Biochemist: The target is the transcription factor Pcc1 from a Candidatus Lokiarchaeota archaeon, possibly a single domain of it: MSEISNYTIESRVKFNFSTSKLCNLSYNSFSPEMRDLDTKRSKTTMEKRDNSLIFTIQATDITAFRASVNDLIMFGKIIDDCMEIINNP

The starting nanobody, numbered sequentially along its chain, is: QVQLVESGGALVQPGGSLRLSCAASGFTYPPIVARWYRQAPGKEREWVAGMLLKIDRPSYEDSVKGRFTISRDDARNTVYLQMNSLKPEDTAVYYCNVISDQQYWGQGTQVTVSS

A model of the two together, with the target as the first chain:
Amino acid sequence: MSEISNYTIESRVKFNFSTSKLCNLSYNSFSPEMRDLDTKRSKTTMEKRDNSLIFTIQATDITAFRASVNDLIMFGKIIDDCMEIINNP
Amino acid sequence: QVQLVESGGALVQPGGSLRLSCAASGFTYPPIVARWYRQAPGKEREWVAGMLLKIDRPSYEDSVKGRFTISRDDARNTVYLQMNSLKPEDTAVYYCNVISDQQYWGQGTQVTVSS
């Protein structure tokens, strides 16, 4: 788990999924790519717990935080694709 | 049925360049993510680069940033890996990986960087 030692903002976002299949597909769609989101001013980590994905954002300032939140919103679009595939076979 | 066919692997000298291709066919569901992995002899398969296709977002492992570029050609259903400034450490079998309804893998293409 990657962390910034001098952060001023910490936020956690939890995505709950109805099935482990959807959670696993979503997790596998992000996992290595999450490492490339980190910057000197912001780190984002992802954990899988039960049927949930938990994202933790640690940022040194509000501008870096906003950039990381925007990235997470874009990942939500990928989750929508996973949901479409699983729910509409 | 889904097929992923890699090509473009070759023997090159250090400092050289190669372009790998992964031709995709047979998908019922749209691909979500396209990736390149590599595996050197006696080592675990490692992620090299990925593309989140819906948002056109590339990502790279640290050791290849600035040297490798992932790209795609939707008209040909093909994903590419442009590899520049190749090093002996890049010697491996390179595998294409695509996620849609599940993960799919190609057979691999050998890249050898040797003087």

Structural biologist: Every structure and binding outcome here is a computed prediction, and none comes from an assay.

Biochemist: The first candidate has S59N in the binder's CDR2. What happens?

Structural biologist: S59 lies against the target's E33 and D36. With asparagine, computed binding goes down. N59 meets the same two residues, so the contacts don't explain the drop. The starting design remains the incumbent, our best so far.

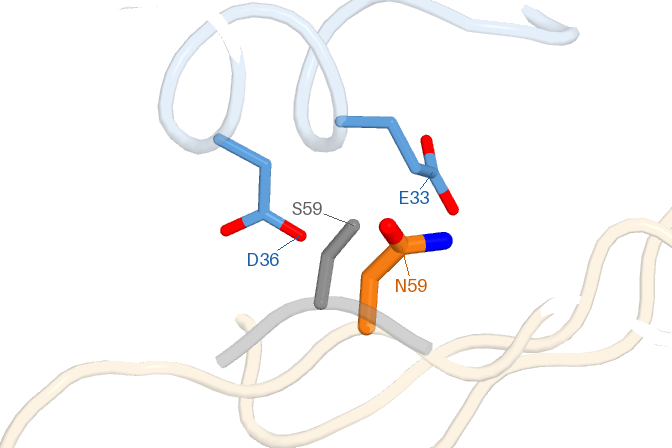
Binder substitution S59N beside target E33 and D36, with the old side chain gray, the new one orange and target residues blue. Each close-up shows one of several predicted models, with close polar atoms joined by dashes; the text goes by what most predictions agree on, which may be fewer bonds.

Biochemist: What about I32Q in CDR1?

Structural biologist: I32 rests on the target's D81, C82 and I85, along one helix. This candidate scores below the incumbent. Glutamine only grazes those residues and I78, and small gains elsewhere don't compensate. The patch probably prefers a branched hydrophobic side chain to a polar amide.

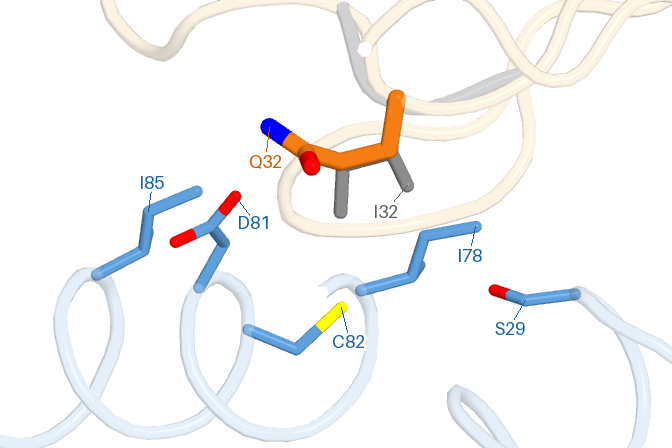
I32Q with target I78, D81, C82 and I85.

Biochemist: Suppose CDR2 takes K54I, R57H and S59A together.

Structural biologist: K54 and R57 form salt bridges with the target's D81 and D71, respectively, while S59 touches its E33 and D36. The modelled interface deteriorates sharply, and no reliable pose emerges. Losing both charge pairs is a plausible cause, though the three changes can't be separated.

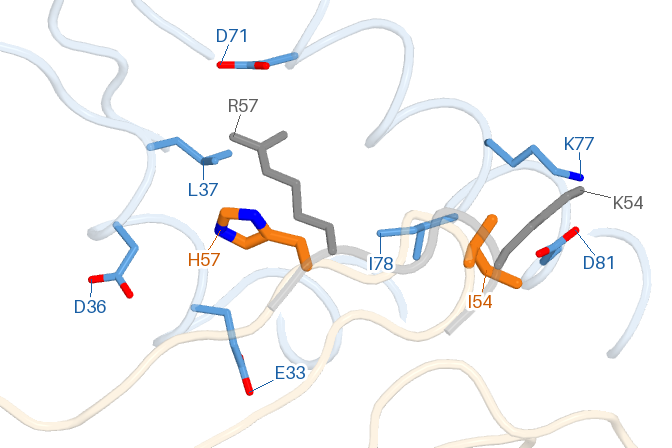
K54I and R57H with nearby target residues, including D71 and D81.

Biochemist: And G50T and S59T in CDR2, with S100K in CDR3?

Structural biologist: G50 just brushes the target's E33, S59 meets E33 and D36, and S100 skims L25 and I85. Computed binding falls steeply, with no dependable placement of the nanobody. Threonine might crowd the space glycine leaves, or lysine might suit its hydrophobic neighbors poorly.

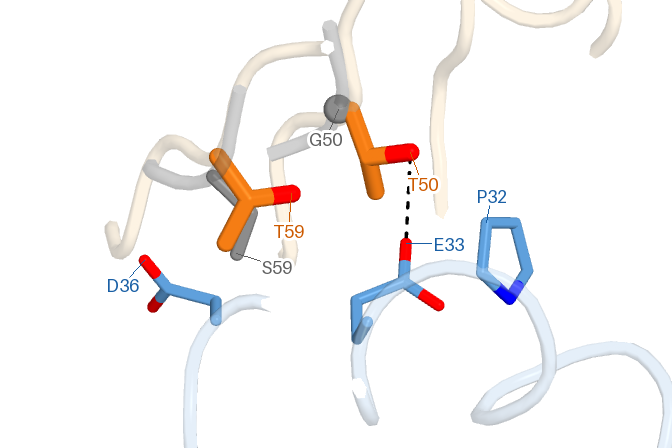
S59T and G50T near target P32, E33 and D36.

Biochemist: How does S59F fare alongside Q103E in CDR3?

Structural biologist: S59 sits on the target's E33 and D36, and Q103 hardly reaches its N28. The modelled interface improves, making this the incumbent. F59 keeps serine's partners and adds the target's L37 and M74, while E103 makes no consistent contact. Nearby contacts shift too, with the binder's Y60 backbone now hydrogen-bonding to target D36. The ring covering hydrophobic surface is the likelier explanation, but this pair alone can't establish that.

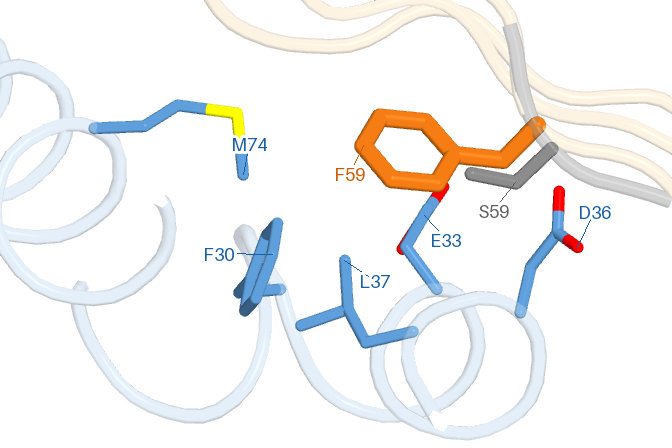
S59F with target E33, D36, L37 and M74.

Biochemist: Next come R35S in CDR1, R57K and F59S.

Structural biologist: The binder's R35 hydrogen-bonds to the backbone of target N28 and S29, lies against P32 and forms a salt bridge with E33. R57 engages the target's D71 and M74, and F59 covers its E33, D36, L37 and M74. The candidate scores far below the incumbent and has no trustworthy pose. Lysine preserves a charge, but the serines can hardly replace an arginine's polar network or a ring's surface.

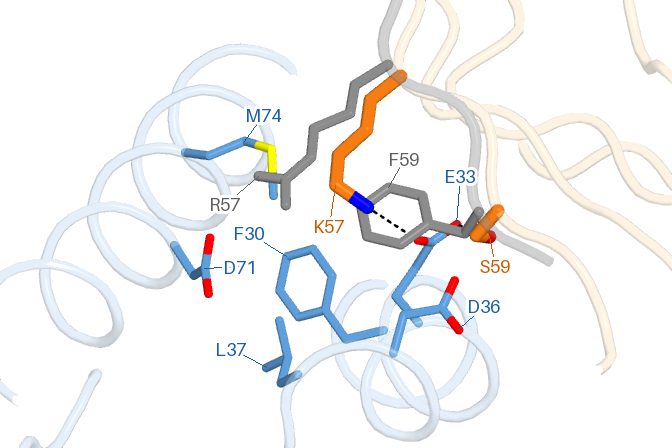
F59S and R57K with target E33, D36, L37, D71 and M74.

Biochemist: What do L52V and F59L do in CDR2?

Structural biologist: L52 touches the target's M74 and I78, and F59 spans its E33, D36, L37 and M74. Computed binding goes down a long way. V52 touches only target F75, and L59 loses L37 and M74. Both replacements are hydrophobic but smaller, which suggests that reach matters here.

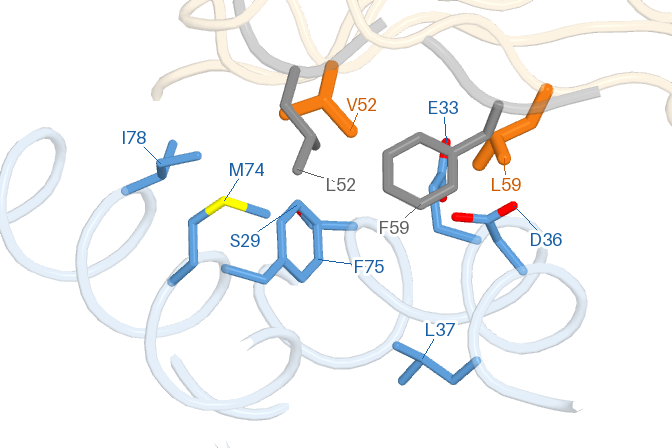
F59L and L52V with target E33, D36, L37, M74, F75 and I78.

Biochemist: Now V33T in CDR1, P58R in CDR2 and S100A in CDR3?

Structural biologist: V33 lies against the target's S29, P58 grazes its D36, and S100 grazes its L25 and I85. Computed binding goes up, and all three substitutions carry forward. T33 hydrogen-bonds to the backbone of target S29, which the binder's I99 now touches too. R58 and A100 stay peripheral. Threonine adds a hydroxyl to a valine-like shape, so it may be responsible, though it isn't tested alone.

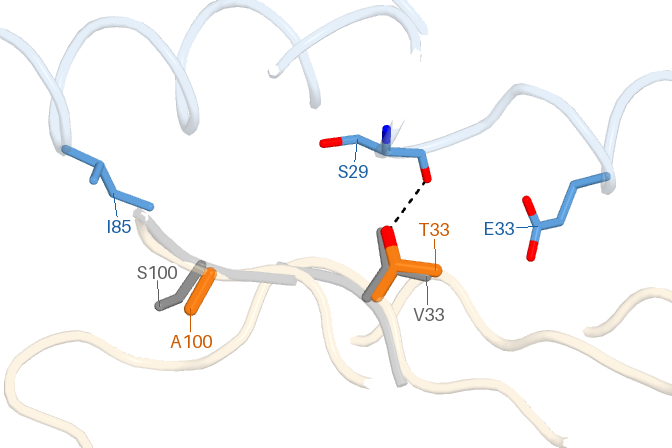
V33T and S100A with target S29, E33 and I85.

Biochemist: What if F59S is the only substitution?

Structural biologist: In this incumbent, F59 rests on the target's E33, D36 and L37. The modelled interface deteriorates. Serine gains a hydrogen bond to D36 but loses L37, and binder T33 loses its hydrogen bond. This isolates position 59: the ring is predicted to help, apparently more than a new polar contact does.

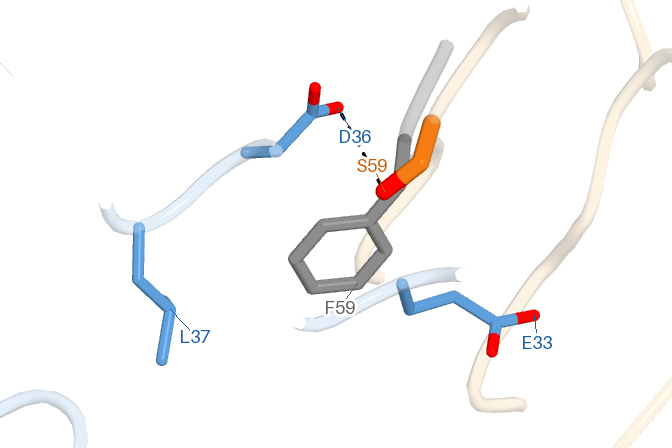
F59S beside target E33, D36 and L37.

Biochemist: Take Y29L in CDR1 with F59M.

Structural biologist: Y29 lies on the target's I85, N88 and P89, hydrogen-bonding to the backbone of the last two at the chain's end. F59 contacts target E33, D36 and L37. The pair scores far below the incumbent. L29 retains only I85, M59 gives up D36, and the binder's Y60 loses its hydrogen bond. Leucine lacks tyrosine's reach and hydroxyl, and methionine has no flat face, so either could contribute.

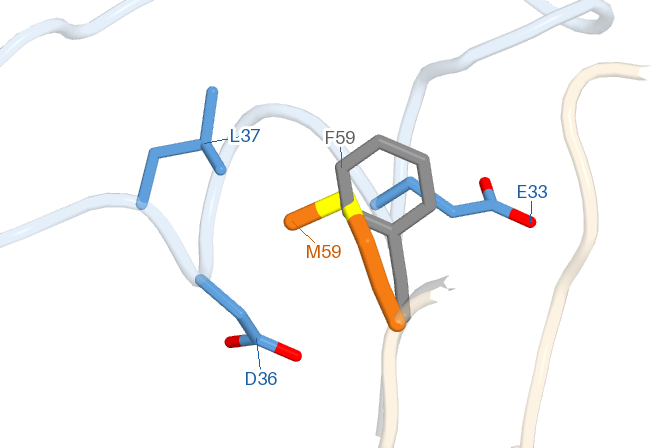
F59M beside target E33, D36 and L37.

Biochemist: And F59Y alone?

Structural biologist: Again the starting point is a ring on target E33, D36 and L37. Computed binding holds about level, and the incumbent stays. Y59 keeps E33 and L37 and picks up M34, but target D36 loses its contacts with binder positions 59, 60 and 65. Either ring seems acceptable, with no net benefit from the hydroxyl.

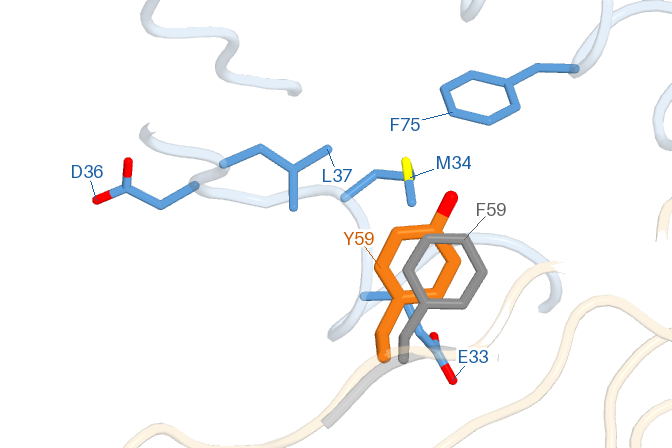
F59Y with target E33, M34, D36 and L37.

Biochemist: How about F59Q with D101W in CDR3?

Structural biologist: F59 covers the target's E33, D36 and L37, while D101 is only marginally in touch with its L25 and I85. The modelled interface deteriorates badly, leaving no credible pose. Glutamine removes the ring, and tryptophan may be too bulky at the edge, but their effects are entangled.

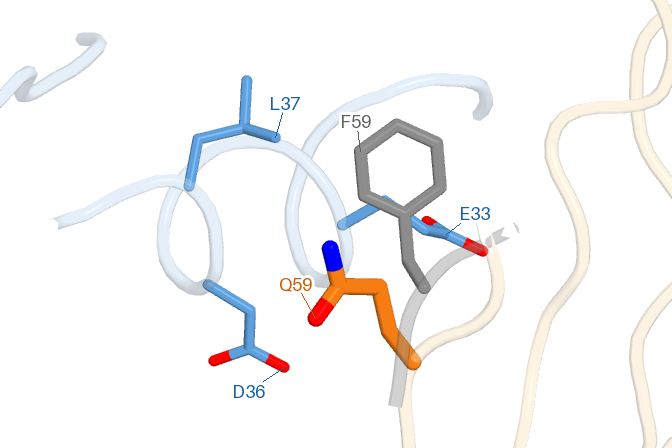
F59Q near target E33, D36 and L37.

Biochemist: What does G50Y do by itself?

Structural biologist: G50 makes only a glancing contact with the target's E33. Computed binding drops heavily, and the complex can't be placed with confidence. The earlier candidate containing G50T also fared poorly, so there is probably little room for a side chain here.

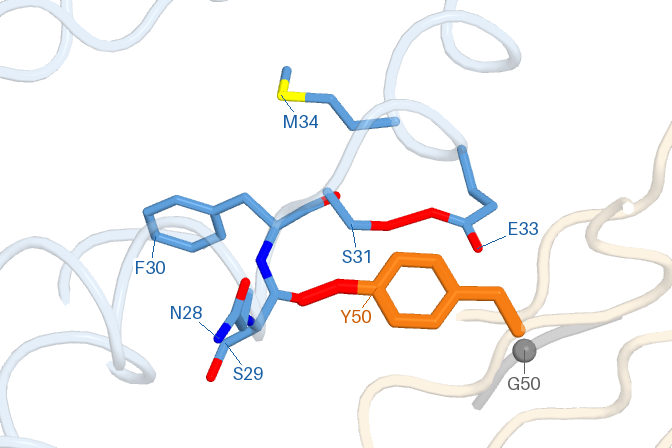
G50Y with target residues N28 to S31, E33 and M34.

Biochemist: Consider R35Q, L52Y and R57S.

Structural biologist: The binder's R35 holds target N28, S29, P32 and E33. L52 touches the target's I78, and R57 pairs with D71 while leaning on M74. This combination scores far below the incumbent, with no convincing pose. It removes two salt bridges, which may be enough, so it says little about tyrosine at 52.

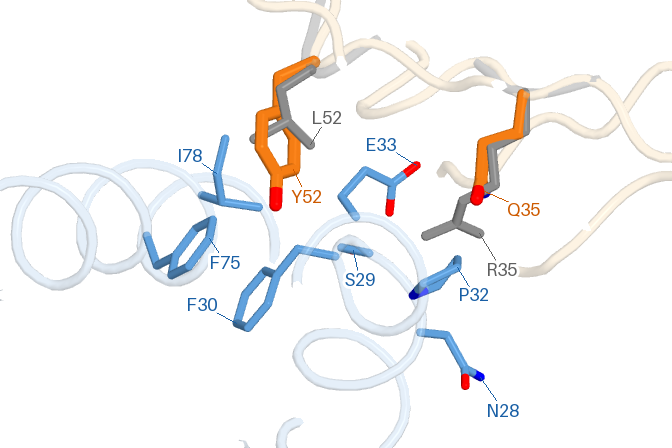
R35Q and L52Y laid onto the incumbent's pose, near target N28, S29, P32, E33, F75 and I78.

Biochemist: And I32N, K54N and R57I?

Structural biologist: I32 sits on the target's D81, C82 and I85, K54 pairs with D81, and R57 engages D71 and M74. Computed binding plunges, and the pose is uncertain. The likely reasons echo earlier candidates: a polar amide replaces hydrophobic packing, and two target aspartates lose positive partners.

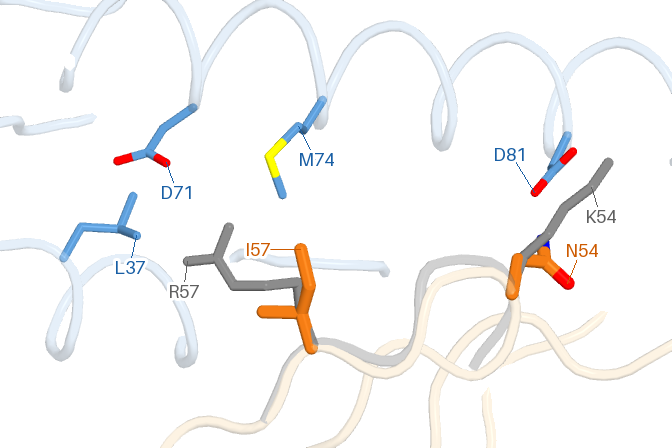
R57I and K54N laid onto the incumbent's pose, near target D71, M74 and D81.

Biochemist: What happens with L52F alone?

Structural biologist: L52 touches just the target's I78. The candidate scores above the incumbent and replaces it. F52 reaches target F30, E33, M74, F75 and I78. The larger ring appears to fill a mostly hydrophobic hollow that leucine only partly occupies, consistent with the poor showing of the valine-containing candidate.

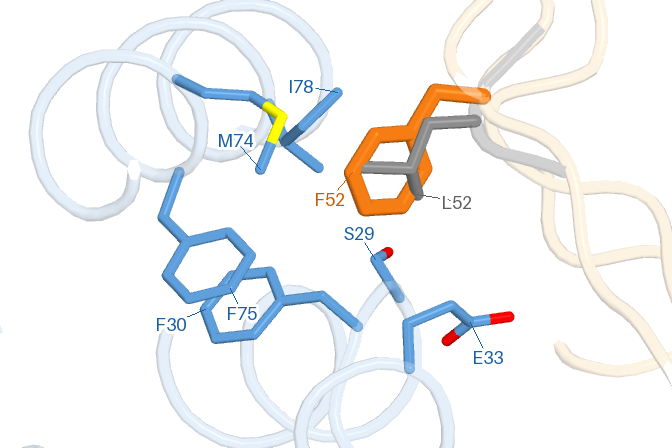
L52F with target F30, E33, M74, F75 and I78.

Biochemist: From there, what about F59L with D101E?

Structural biologist: F59 lies across the target's E33, D36, L37 and M74, and D101 skims its L25 and I85. The modelled interface deteriorates greatly. L59 again misses L37 and M74, E101 remains peripheral, and binder Y29 loses some hold on the target's tail. Both candidates with L59 do badly, which points toward the missing ring, although neither isolates it.

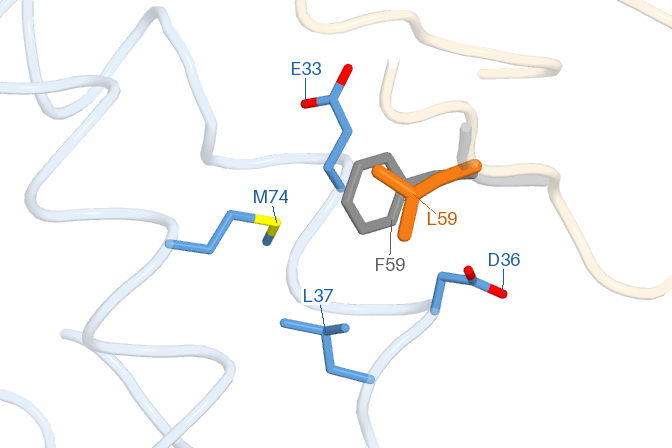
F59L with target E33, D36, L37 and M74.

Biochemist: And R35I alone?

Structural biologist: The binder's R35 bonds to the backbone of target N28 and S29, rests on P32 and pairs with E33. Computed binding goes down drastically, and no reliable pose remains. Isoleucine offers neither the charge nor the side-chain hydrogen bonds, so this single change suggests that the arginine is an anchor.

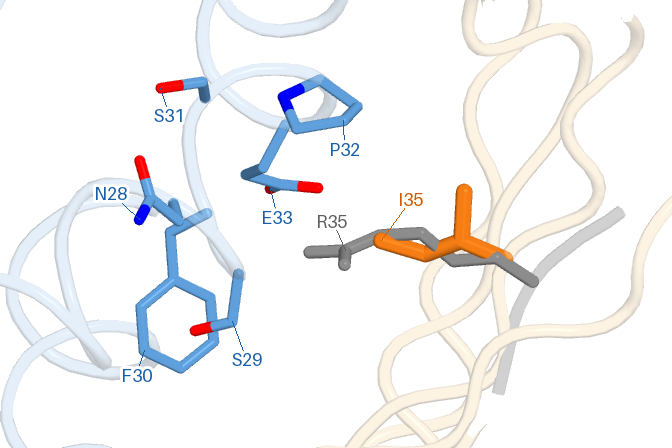
R35I with target residues N28 to E33.

Biochemist: Which design comes out best overall?

Structural biologist: The one carrying V33T, L52F, P58R, S59F, S100A and Q103E. It scores far above the start, with a confidently predicted interface.

Its sequence is: QVQLVESGGALVQPGGSLRLSCAASGFTYPPITARWYRQAPGKEREWVAGMFLKIDRRFYEDSVKGRFTISRDDARNTVYLQMNSLKPEDTAVYYCNVIADQEYWGQGTQVTVSS

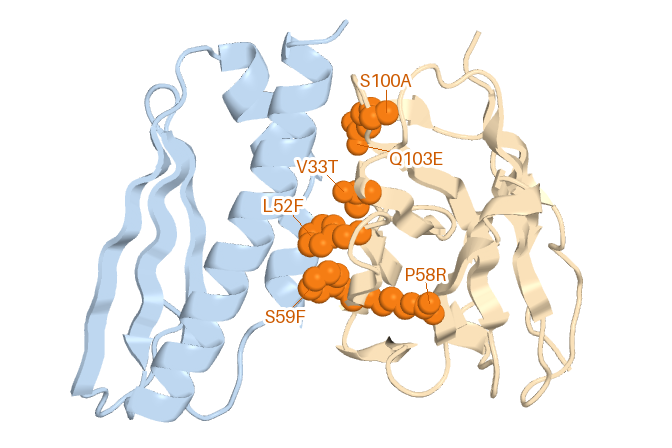
The final complex, with the target pale blue, the binder pale orange and side chains that differ from the start shown as orange spheres.

Biochemist: So what does this target want from a binder?

Structural biologist: The predictions favor aromatic packing flanked by positive charges. Binder position 52 does best with phenylalanine against the target's F30, M74, F75 and I78, and 59 with phenylalanine or tyrosine reaching its L37. Arginine at binder position 35 suits the target's E33 and nearby backbone, and hydrophobic I32 suits its C82 and I85. Single substitutions support each of these choices.

The case for binder K54 and R57 opposite target D81 and D71, Y29 at the target's tail and T33 beside its S29 rests on combined changes, so it is less certain. The framework's W47, Y60 and K65 also make contacts but go untested.

The predictions argue against bulk at binder position 50, a polar amide at 32, smaller side chains at 52 or 59, and removing the positive charges that face the target's acidic residues.